The target was a PD-(D/E)XK nuclease superfamily protein from Pseudomonadota.

Target sequence: MVIGEVNIQTLLDEFVDEQAQLFRNDVSEQAISHLLAMKFASYFPVWDIDCEYSRKMEVVKRLIYAVSPTGEARERNVVPDIIIHRRMTNDNLLAVEIKKSTNQEHSFKDQAKLAAFREQLGYQHSLFIRFLTGVDDVGFVELDWK

Starting minibinder sequence: MSEKEIRRRLIPILIEAIKRLFEGIDELEEMKDKVPEGSDEGKMLERTIFFLEAQVFYFAMQVVDLEEMENQ

Predicted complex (target, then binder):
């Protein structure tokens, strides 16, 4: 899992170590996504990092709702937790979906969304992560890199 | 034409495009309701709906980015 000089495994290992107490306390997936997006931003300073739960995405969702009141509900089907890209270009680098081990939902929807981002939207890579949370020895249950 | 003028004119164009995409998406959803779930026809409609929804998402992000540029 390497993009240029960035080792994604190293990034993720650092992130889990830095946030271990939050992971032990089973912090929300929204909080994990936000914190992970900040970690990606530190490694990818020339790329744009957008997170579904960011202030920017709140403005985007309100714009969509203002244009079509039913459209806001539909964005959940197409918005990954995190994207790395260059805004106003077709430079699409990485799409990320996360889940916690304490969330029993299957990853089928996440995997389908990531595949569509690679195949239909030209994302170079995708990453699905299931974090091991709510236990003393936190880490990863699943890492699916494409 | 100046870059500032282009940005100002792009915003309403993109908003209109989003509106038209939603109209198309709504029609495709109605068509999808008329075919068996999991059929080849249904899957083709699902792929098309996803692509149009993704364009809405990208156009909306672009509008927000353009509006941020106007405030700088």
């Amino acid at each position: 899992m390497v993009i240029g000089e960035v080792n994604i495994q190293t990034l993720l290992d650092e992130f889990v170590d830095e946030q271990a107490q939050l992971f032990r306390n089973d912090v929300s997936e929204q909080a994990i996504s936000h914190l992970l997006a900040m970690k990606f931003a530190s490694y990818f300073p020339v790329w744009d990092i957008d997170c579904e739960y960011s202030r920017k995405m709140e403005v985007v969702k309100r714009l969509i709702y203002a244009v079509s009141p039913t459209g806001e509900a539909r964005e959940r089907n197409v918005v990954p937790d995190i994207i790395i890209h260059r805004r106003m270009t077709n430079d699409n680098l990485l799409a990320v979906e996360i889940k916690k081990s304490t969330n029993q939902e299957h990853s089928f929807k996440d995997q389908a969304k990531l595949a569509a981002f690679r195949e239909q939207l030209g994302y170079q890579h995708s990453l699905f992560i299931r974090f091991l949370t709510g236990v003393d020895d936190v880490g990863f249950v699943e890492l699916d890199w494409k | 034409m100046s870059e500032k003028e282009i940005r100002r004119r792009l915003i309403p164009i993109l908003i209109e495009a989003i509106k038209r995409l939603f109209e198309g998406i709504d029609e495709l959803e109605e068509m999808k309701d008329k075919v068996p779930e999991g059929s080849d026809e249904g899957k083709m409609l699902e792929r098309t709906i996803f692509f149009l929804e993704a364009q809405v998402f990208y156009f909306a992000m672009q509008v927000v980015d353009l509006e941020e540029m106007e405030n700088q």

All structures and binding outcomes described here were predicted by computer modelling, and none was measured.

## Round 1: Lys19 to Arg and Glu53 to Arg

The binder variant with Lys19 to Arg in helix 1 and Glu53 to Arg in helix 2 was predicted to bind better and became the parent. Residue 19 stayed against target Val67. Residue 53 gave up a salt bridge to target Arg74, kept touching Val78 and approached the like-charged Arg76. Binder Glu29 gained a salt bridge to that arginine, perhaps offsetting the repulsion. Neither mutation could be credited alone.

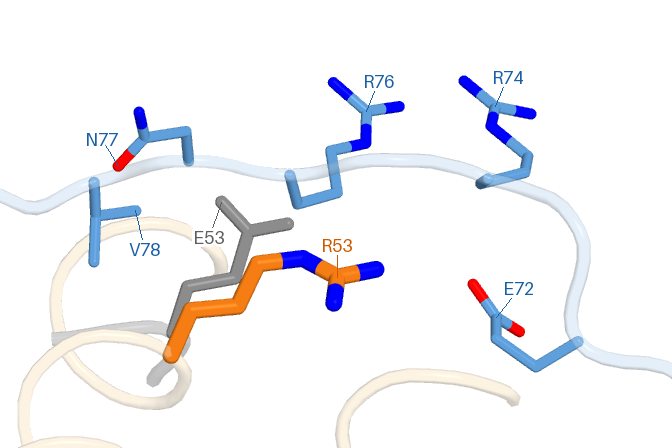
Glu53 to Arg near target Arg74, Arg76 and Val78, with the old side chain gray, the new one orange and target residues blue. Throughout, dashed lines are the polar contacts of just the one model drawn; the discussion ignores those that don't recur across predictions.

## Round 2: Ala60 to Glu

Upon mutation of Ala60 to Glu in helix 2, the complex was predicted to form far less readily, and the parent stayed. The alanine had rested against target Ile64, whereas the variant could not be placed reliably. A larger, charged side chain probably fitted poorly against this hydrophobic surface.

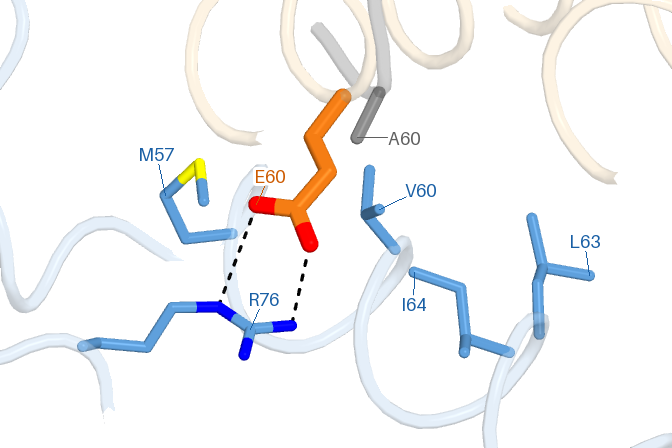
Ala60 to Glu near target Val60, Leu63 and Ile64.

## Round 3: Ala54 to Gly

With Ala54 to Gly, the binder appeared to hold the target less tightly in the model, so the mutation was dropped. The alanine's methyl group had met target Leu121, which glycine only grazed, and binder Glu29 lost its salt bridge. Removing the methyl probably cost both hydrophobic contact and some stability in helix 2.

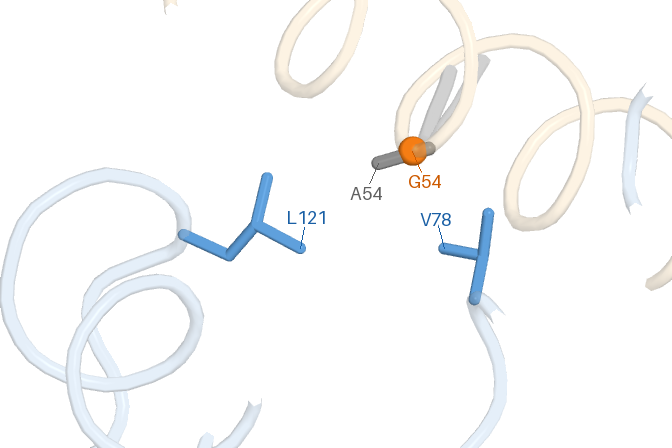
Ala54 to Gly beside target Val78 and Leu121.

## Round 4: Tyr58 to Gly

Tyr58 to Gly in helix 2 was predicted to be highly beneficial to binding and was carried forward. The tyrosine had hydrogen-bonded to target Tyr123, while glycine merely brushed Leu121. The binder shifted, with its Phe22 contacting target Arg74, its Asp26 forming a salt bridge to that arginine and its Phe50 reaching target Lys109. The bulky ring may have been preventing a better overall fit, worth more than its hydrogen bond.

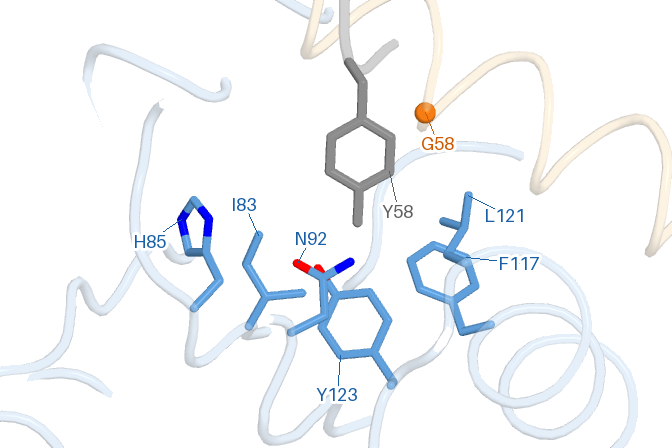
Tyr58 to Gly near target Phe117, Leu121 and Tyr123.

## Round 5: Ala54 to Val and Met69 to Leu

Against the new parent, the variant with Ala54 to Val and Met69 to Leu, both in helix 2, was predicted to bind far more weakly and was discarded. Valine kept alanine's contacts with target Ala116, Phe117, Gln120 and Leu121 and added Val78. Leucine, like methionine, touched target Met88. The branched valine may have crowded a snug site, but its effect could not be separated from the leucine's.

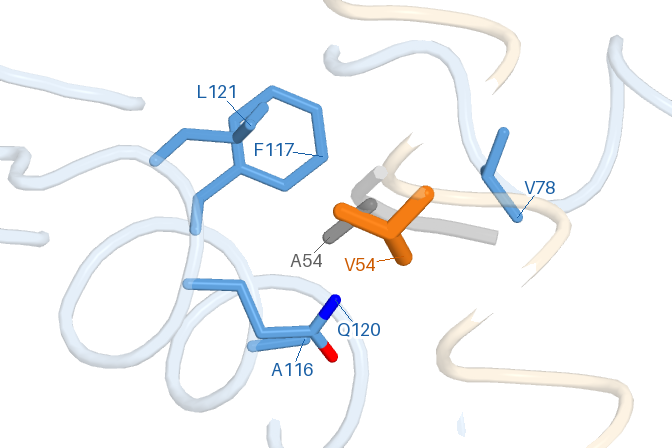
Ala54 to Val among target Val78, Ala116, Phe117, Gln120 and Leu121.

## Round 6: Phe22 to His

The Phe22 to His variant was expected to bind worse and was not kept. From helix 1, phenylalanine had lain against target Ile64, Ser68 and Arg74. Histidine hydrogen-bonded to the Ile64 backbone and touched Val67, Ser68 and Pro69, but left Arg74, which also lost its salt bridge to binder Asp26. The larger, less polar ring seemed better suited to spanning the isoleucine and arginine.

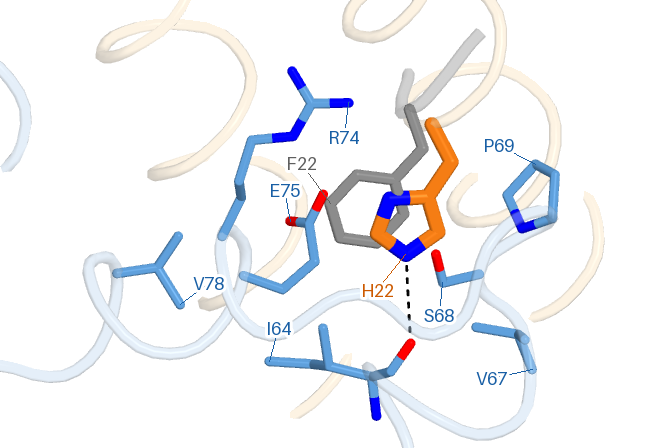
Phe22 to His near target Ile64, Val67, Ser68, Pro69 and Arg74.

## Round 7: Phe22 to Pro and Ala54 to Tyr

Upon mutation of Phe22 to Pro and Ala54 to Tyr, the modelled complex formed much less readily, and the parent stood. Proline traded the ring's contacts for target Gly71. Tyrosine hydrogen-bonded to target Tyr123 but lost Ala116 and Gln120, and the binder moved. Proline can disrupt a helix and tyrosine needs far more room than alanine, so either could have been responsible.

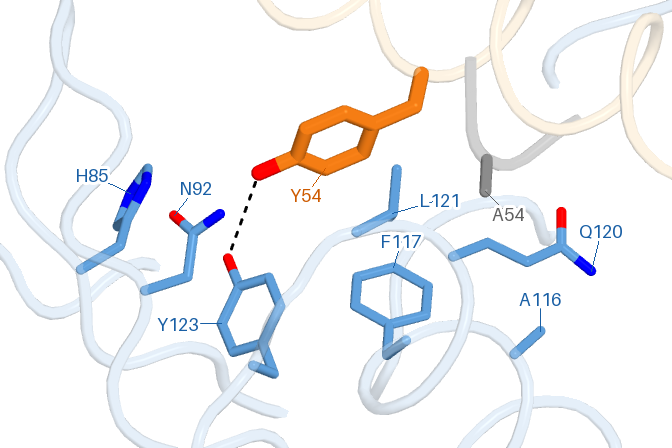
Ala54 to Tyr near target Phe117, Leu121 and Tyr123.

## Round 8: Arg53 to Glu

With Arg53 to Glu, the binder was predicted to bind about as tightly, so arginine stayed. Glutamate lost contact with target Asn77 but retained Val78. Since reversing the charge mattered so little, the aliphatic stem common to both residues probably supplied the useful contact.

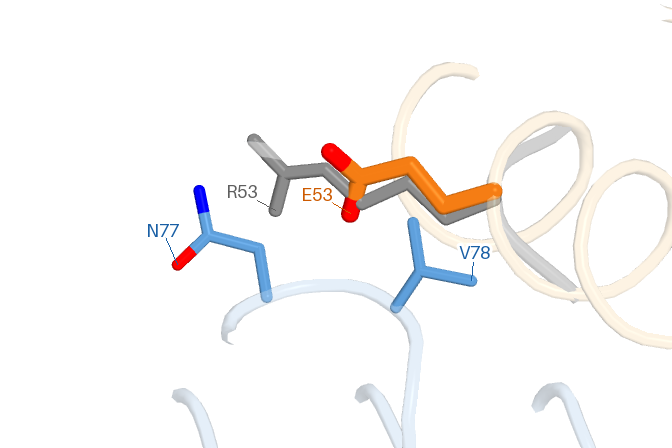
Arg53 to Glu beside target Asn77 and Val78.

## Round 9: Gln55 to His

Gln55 to His in helix 2 appeared inconsequential for predicted binding and was not adopted. Both side chains hydrogen-bonded to target Gln120, and histidine also leaned against it while binder Ala54 lost touch with it. One polar partner seemed as good as the other.

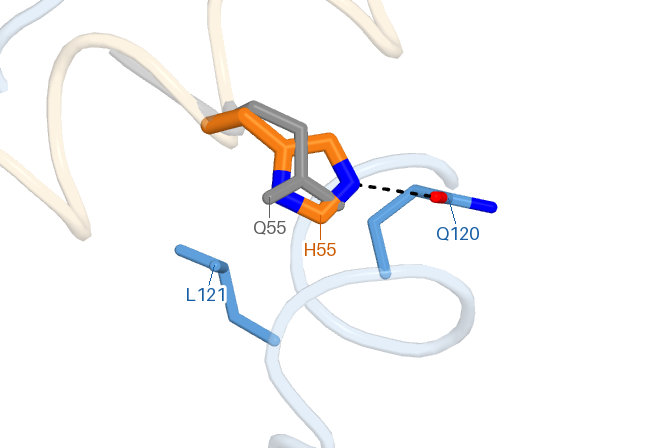
Gln55 to His beside target Gln120 and Leu121.

## Round 10: Phe57 to Glu

Compared with the parent, the Phe57 to Glu variant had far weaker predicted binding and was rejected. From helix 2, the ring had filled a hydrophobic pocket of target Met57, Val60, Val78, Val79, Pro80, Ile83 and Phe117. Glutamate reached only Ile64, Val78 and Val79. It probably left the pocket underfilled while bringing a charge into nonpolar surroundings.

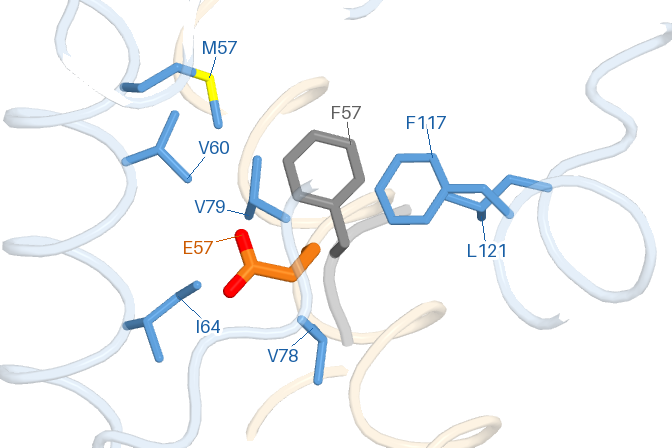
Phe57 to Glu among target Met57, Val60, Ile64, Val78, Val79 and Phe117.

## Round 11: Phe57 to Tyr and Ala60 to Trp

The variant combining Phe57 to Tyr and Ala60 to Trp was predicted to bind far worse and was dropped. The parent's residues had occupied the target's pocket and touched its Ile64, respectively, but the variant found no dependable binding position. Enlarging both may have overcrowded the interface.

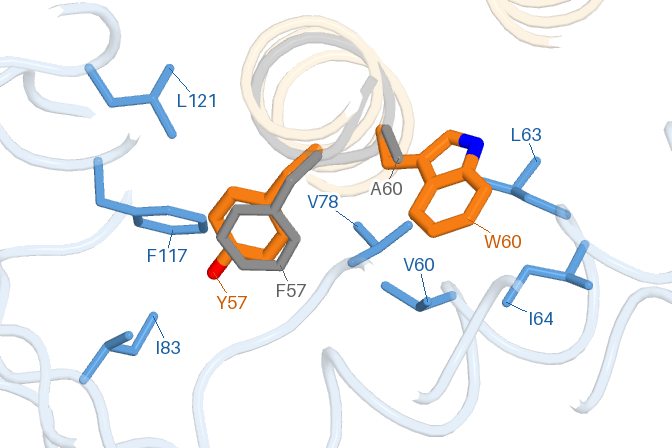
Phe57 to Tyr and Ala60 to Trp near target Val60, Ile64, Ile83 and Phe117.

## Round 12: Phe57 to Tyr

Upon mutation of Phe57 to Tyr alone, the complex was predicted to form far less readily, leaving the parent in place. Tyrosine touched target Val60, Ile64, Val78 and Val79 but lost Met57, Pro80, Ile83 and Phe117, and the binder shifted. The pocket apparently could not accommodate the added hydroxyl. This mutation could account for the previous round's loss, leaving the tryptophan's effect unknown.

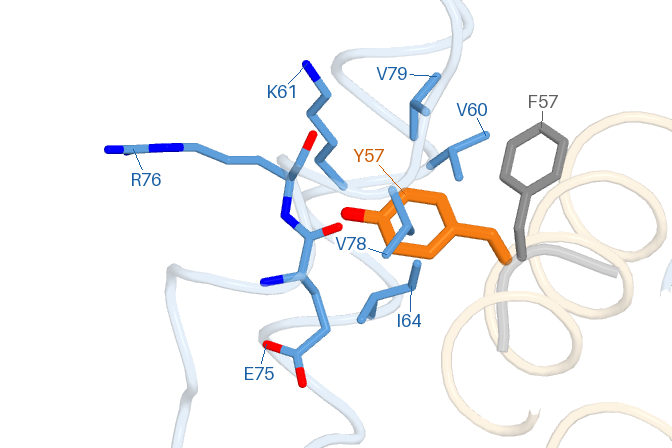
Phe57 to Tyr near target Val60, Ile64, Val78 and Val79.

## Round 13: Phe50 to Ala

With Phe50 to Ala in helix 2, the binder was predicted to bind more tightly, and this variant became the parent. The ring had contacted target Lys109, Ala112 and Lys113, whereas alanine kept only Ala112. Binder Glu46 now reached target Phe108 and Lys109, although binder Lys32 came near the like-charged Lys109. The smaller residue may have let this part of the helix settle more comfortably.

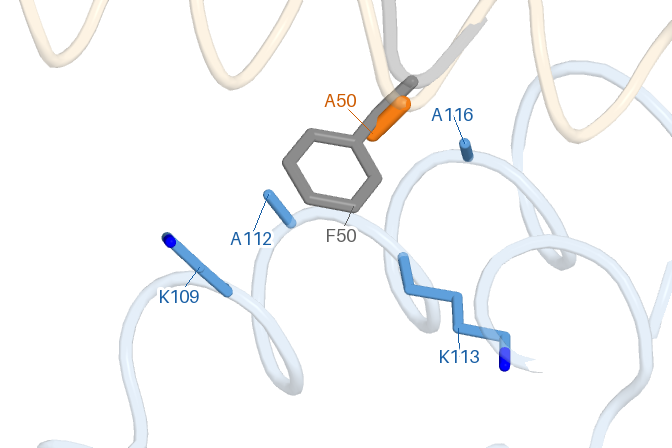
Phe50 to Ala beside target Lys109, Ala112 and Lys113.

## Round 14: Arg19 to Met and Phe22 to Arg

Together, Arg19 to Met and Phe22 to Arg appeared detrimental to modelled binding, and neither was kept. Methionine made fuller contact with target Val67. The new arginine retained target Ile64 but exchanged Arg74 for Pro69. Losing the ring's contact with Arg74 echoed round 6, though the paired mutations left the cause uncertain.

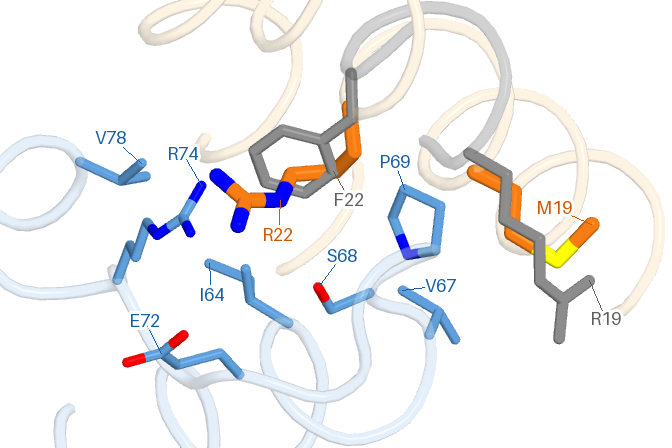
Arg19 to Met and Phe22 to Arg near target Ile64, Val67, Pro69 and Arg74.

## Round 15: Arg53 to Glu

The Arg53 to Glu variant and the current parent were predicted to bind about equally, so arginine remained. Glutamate again kept target Val78 and lost Asn77, suggesting that charge here still mattered little with alanine at binder position 50.

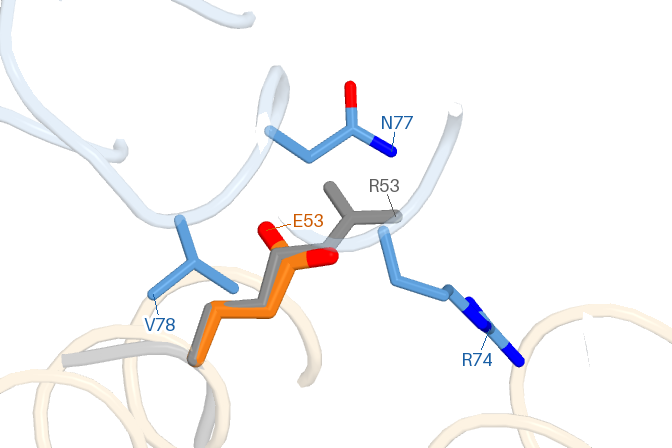
Arg53 to Glu near target Arg74, Asn77 and Val78.

## Round 16: Arg20 to Ser

The Arg20 to Ser variant showed no clear gain or loss in predicted binding and was set aside. Neither side chain at this helix 1 position made lasting contact with the target, which probably explained the indifference.

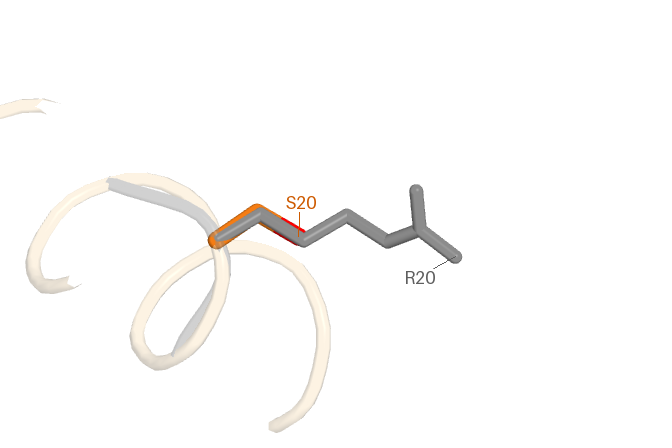
Arg20 to Ser, with no target residue close enough to draw.

## Round 17: Arg53 to Glu and Gln55 to Arg

Upon mutation of Arg53 to Glu and Gln55 to Arg, the modelled complex formed about as readily, and the parent was retained. Glutamate preserved contact with target Asn77 and Val78. Arg55 lay against and hydrogen-bonded to target Gln120, which glutamine had only skimmed in this parent. The bond brought no evident benefit, perhaps because water competes for such polar partners.

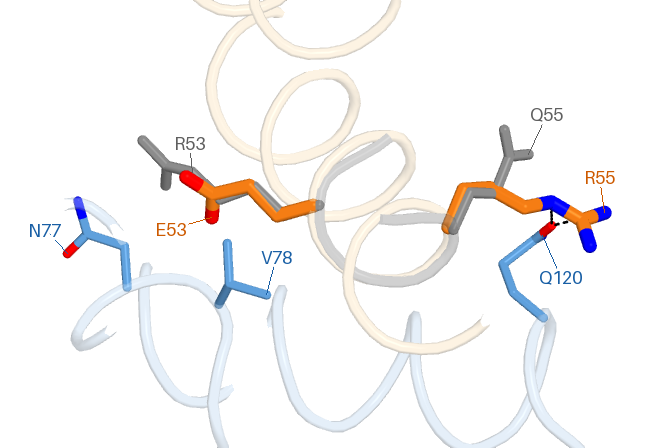
Arg53 to Glu and Gln55 to Arg beside target Asn77, Val78 and Gln120.

## Round 18: Phe57 to Ser

With Phe57 to Ser, the binder was expected to bind far less tightly, and the mutation was discarded. Serine scarcely reached target Val78, Val79 and Phe117 and lost Met57, Val60 and Pro80 altogether. The small polar side chain probably left the pocket largely empty.

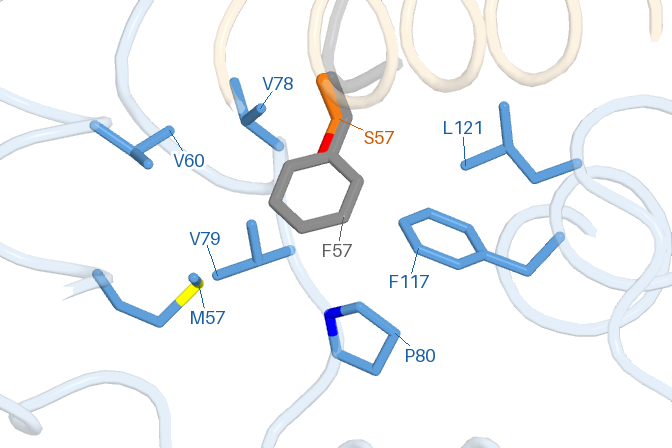
Phe57 to Ser among target Met57, Val60, Val78, Val79, Pro80 and Phe117.

## Round 19: Val63 to Ile

Val63 to Ile in helix 2 made little difference to predicted binding and was not carried forward. Both branched hydrophobic residues rested against target Leu63, and the extra carbon found no new partner.

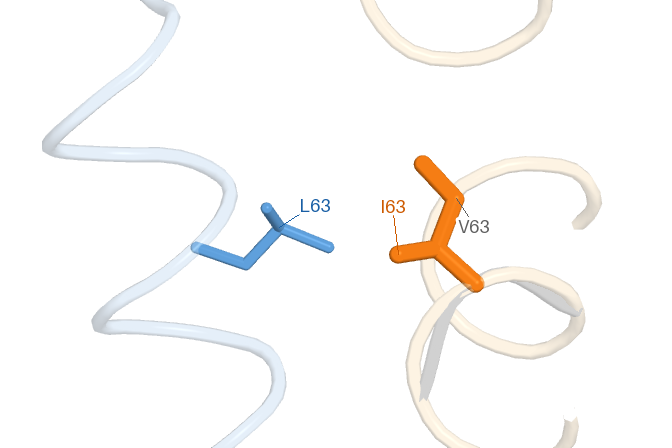
Val63 to Ile beside target Leu63.

## The resulting design

The best design came from round 13 and carried Lys19 to Arg, Phe50 to Ala, Glu53 to Arg and Tyr58 to Gly. It was predicted to bind far better than the starting design, with a confidently modelled interface.

Final sequence: MSEKEIRRRLIPILIEAIRRLFEGIDELEEMKDKVPEGSDEGKMLERTIAFLRAQVFGFAMQVVDLEEMENQ

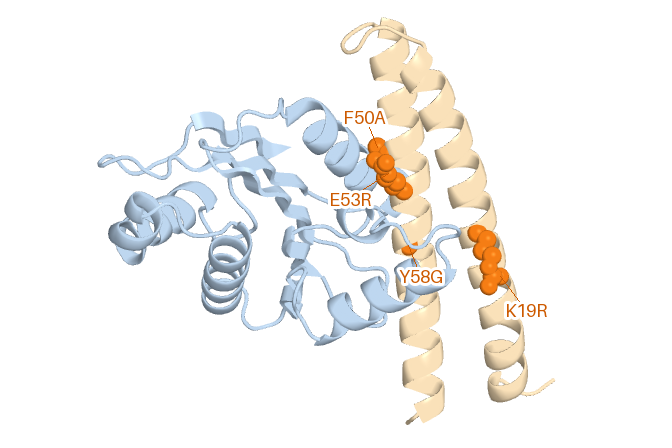
The whole final complex, with the target pale blue, the binder pale orange and side chains that differ from the start as orange spheres.

The predictions favored phenylalanine at binder position 57, filling the pocket of target Met57, Val60, Val78, Val79, Pro80 and Phe117. Glutamate, serine and even tyrosine were all costly there. Phenylalanine was also preferred at binder position 22, spanning target Ile64 and Arg74.

Around these anchors, the models favored small binder residues: alanine at 50, glycine at 58, alanine at 54 against target Ala116, Phe117 and Leu121, and alanine at 60 against target Ile64. They argued against the original rings at 50 and 58, glycine at 54 and glutamate at 60. Larger residues at 54 fared badly too, though only alongside other mutations.

Binder positions 53 and 55 tolerated different polar or charged residues, 63 accepted valine or isoleucine, and 20 lay outside the interface. Salt bridges joined binder Asp26 to target Arg74, and binder Asp65 and Glu68 to target Lys56, though these acidic residues were never varied. Overall, the predictions favored a well-filled hydrophobic pocket and uncrowded helices over additional hydrogen bonds.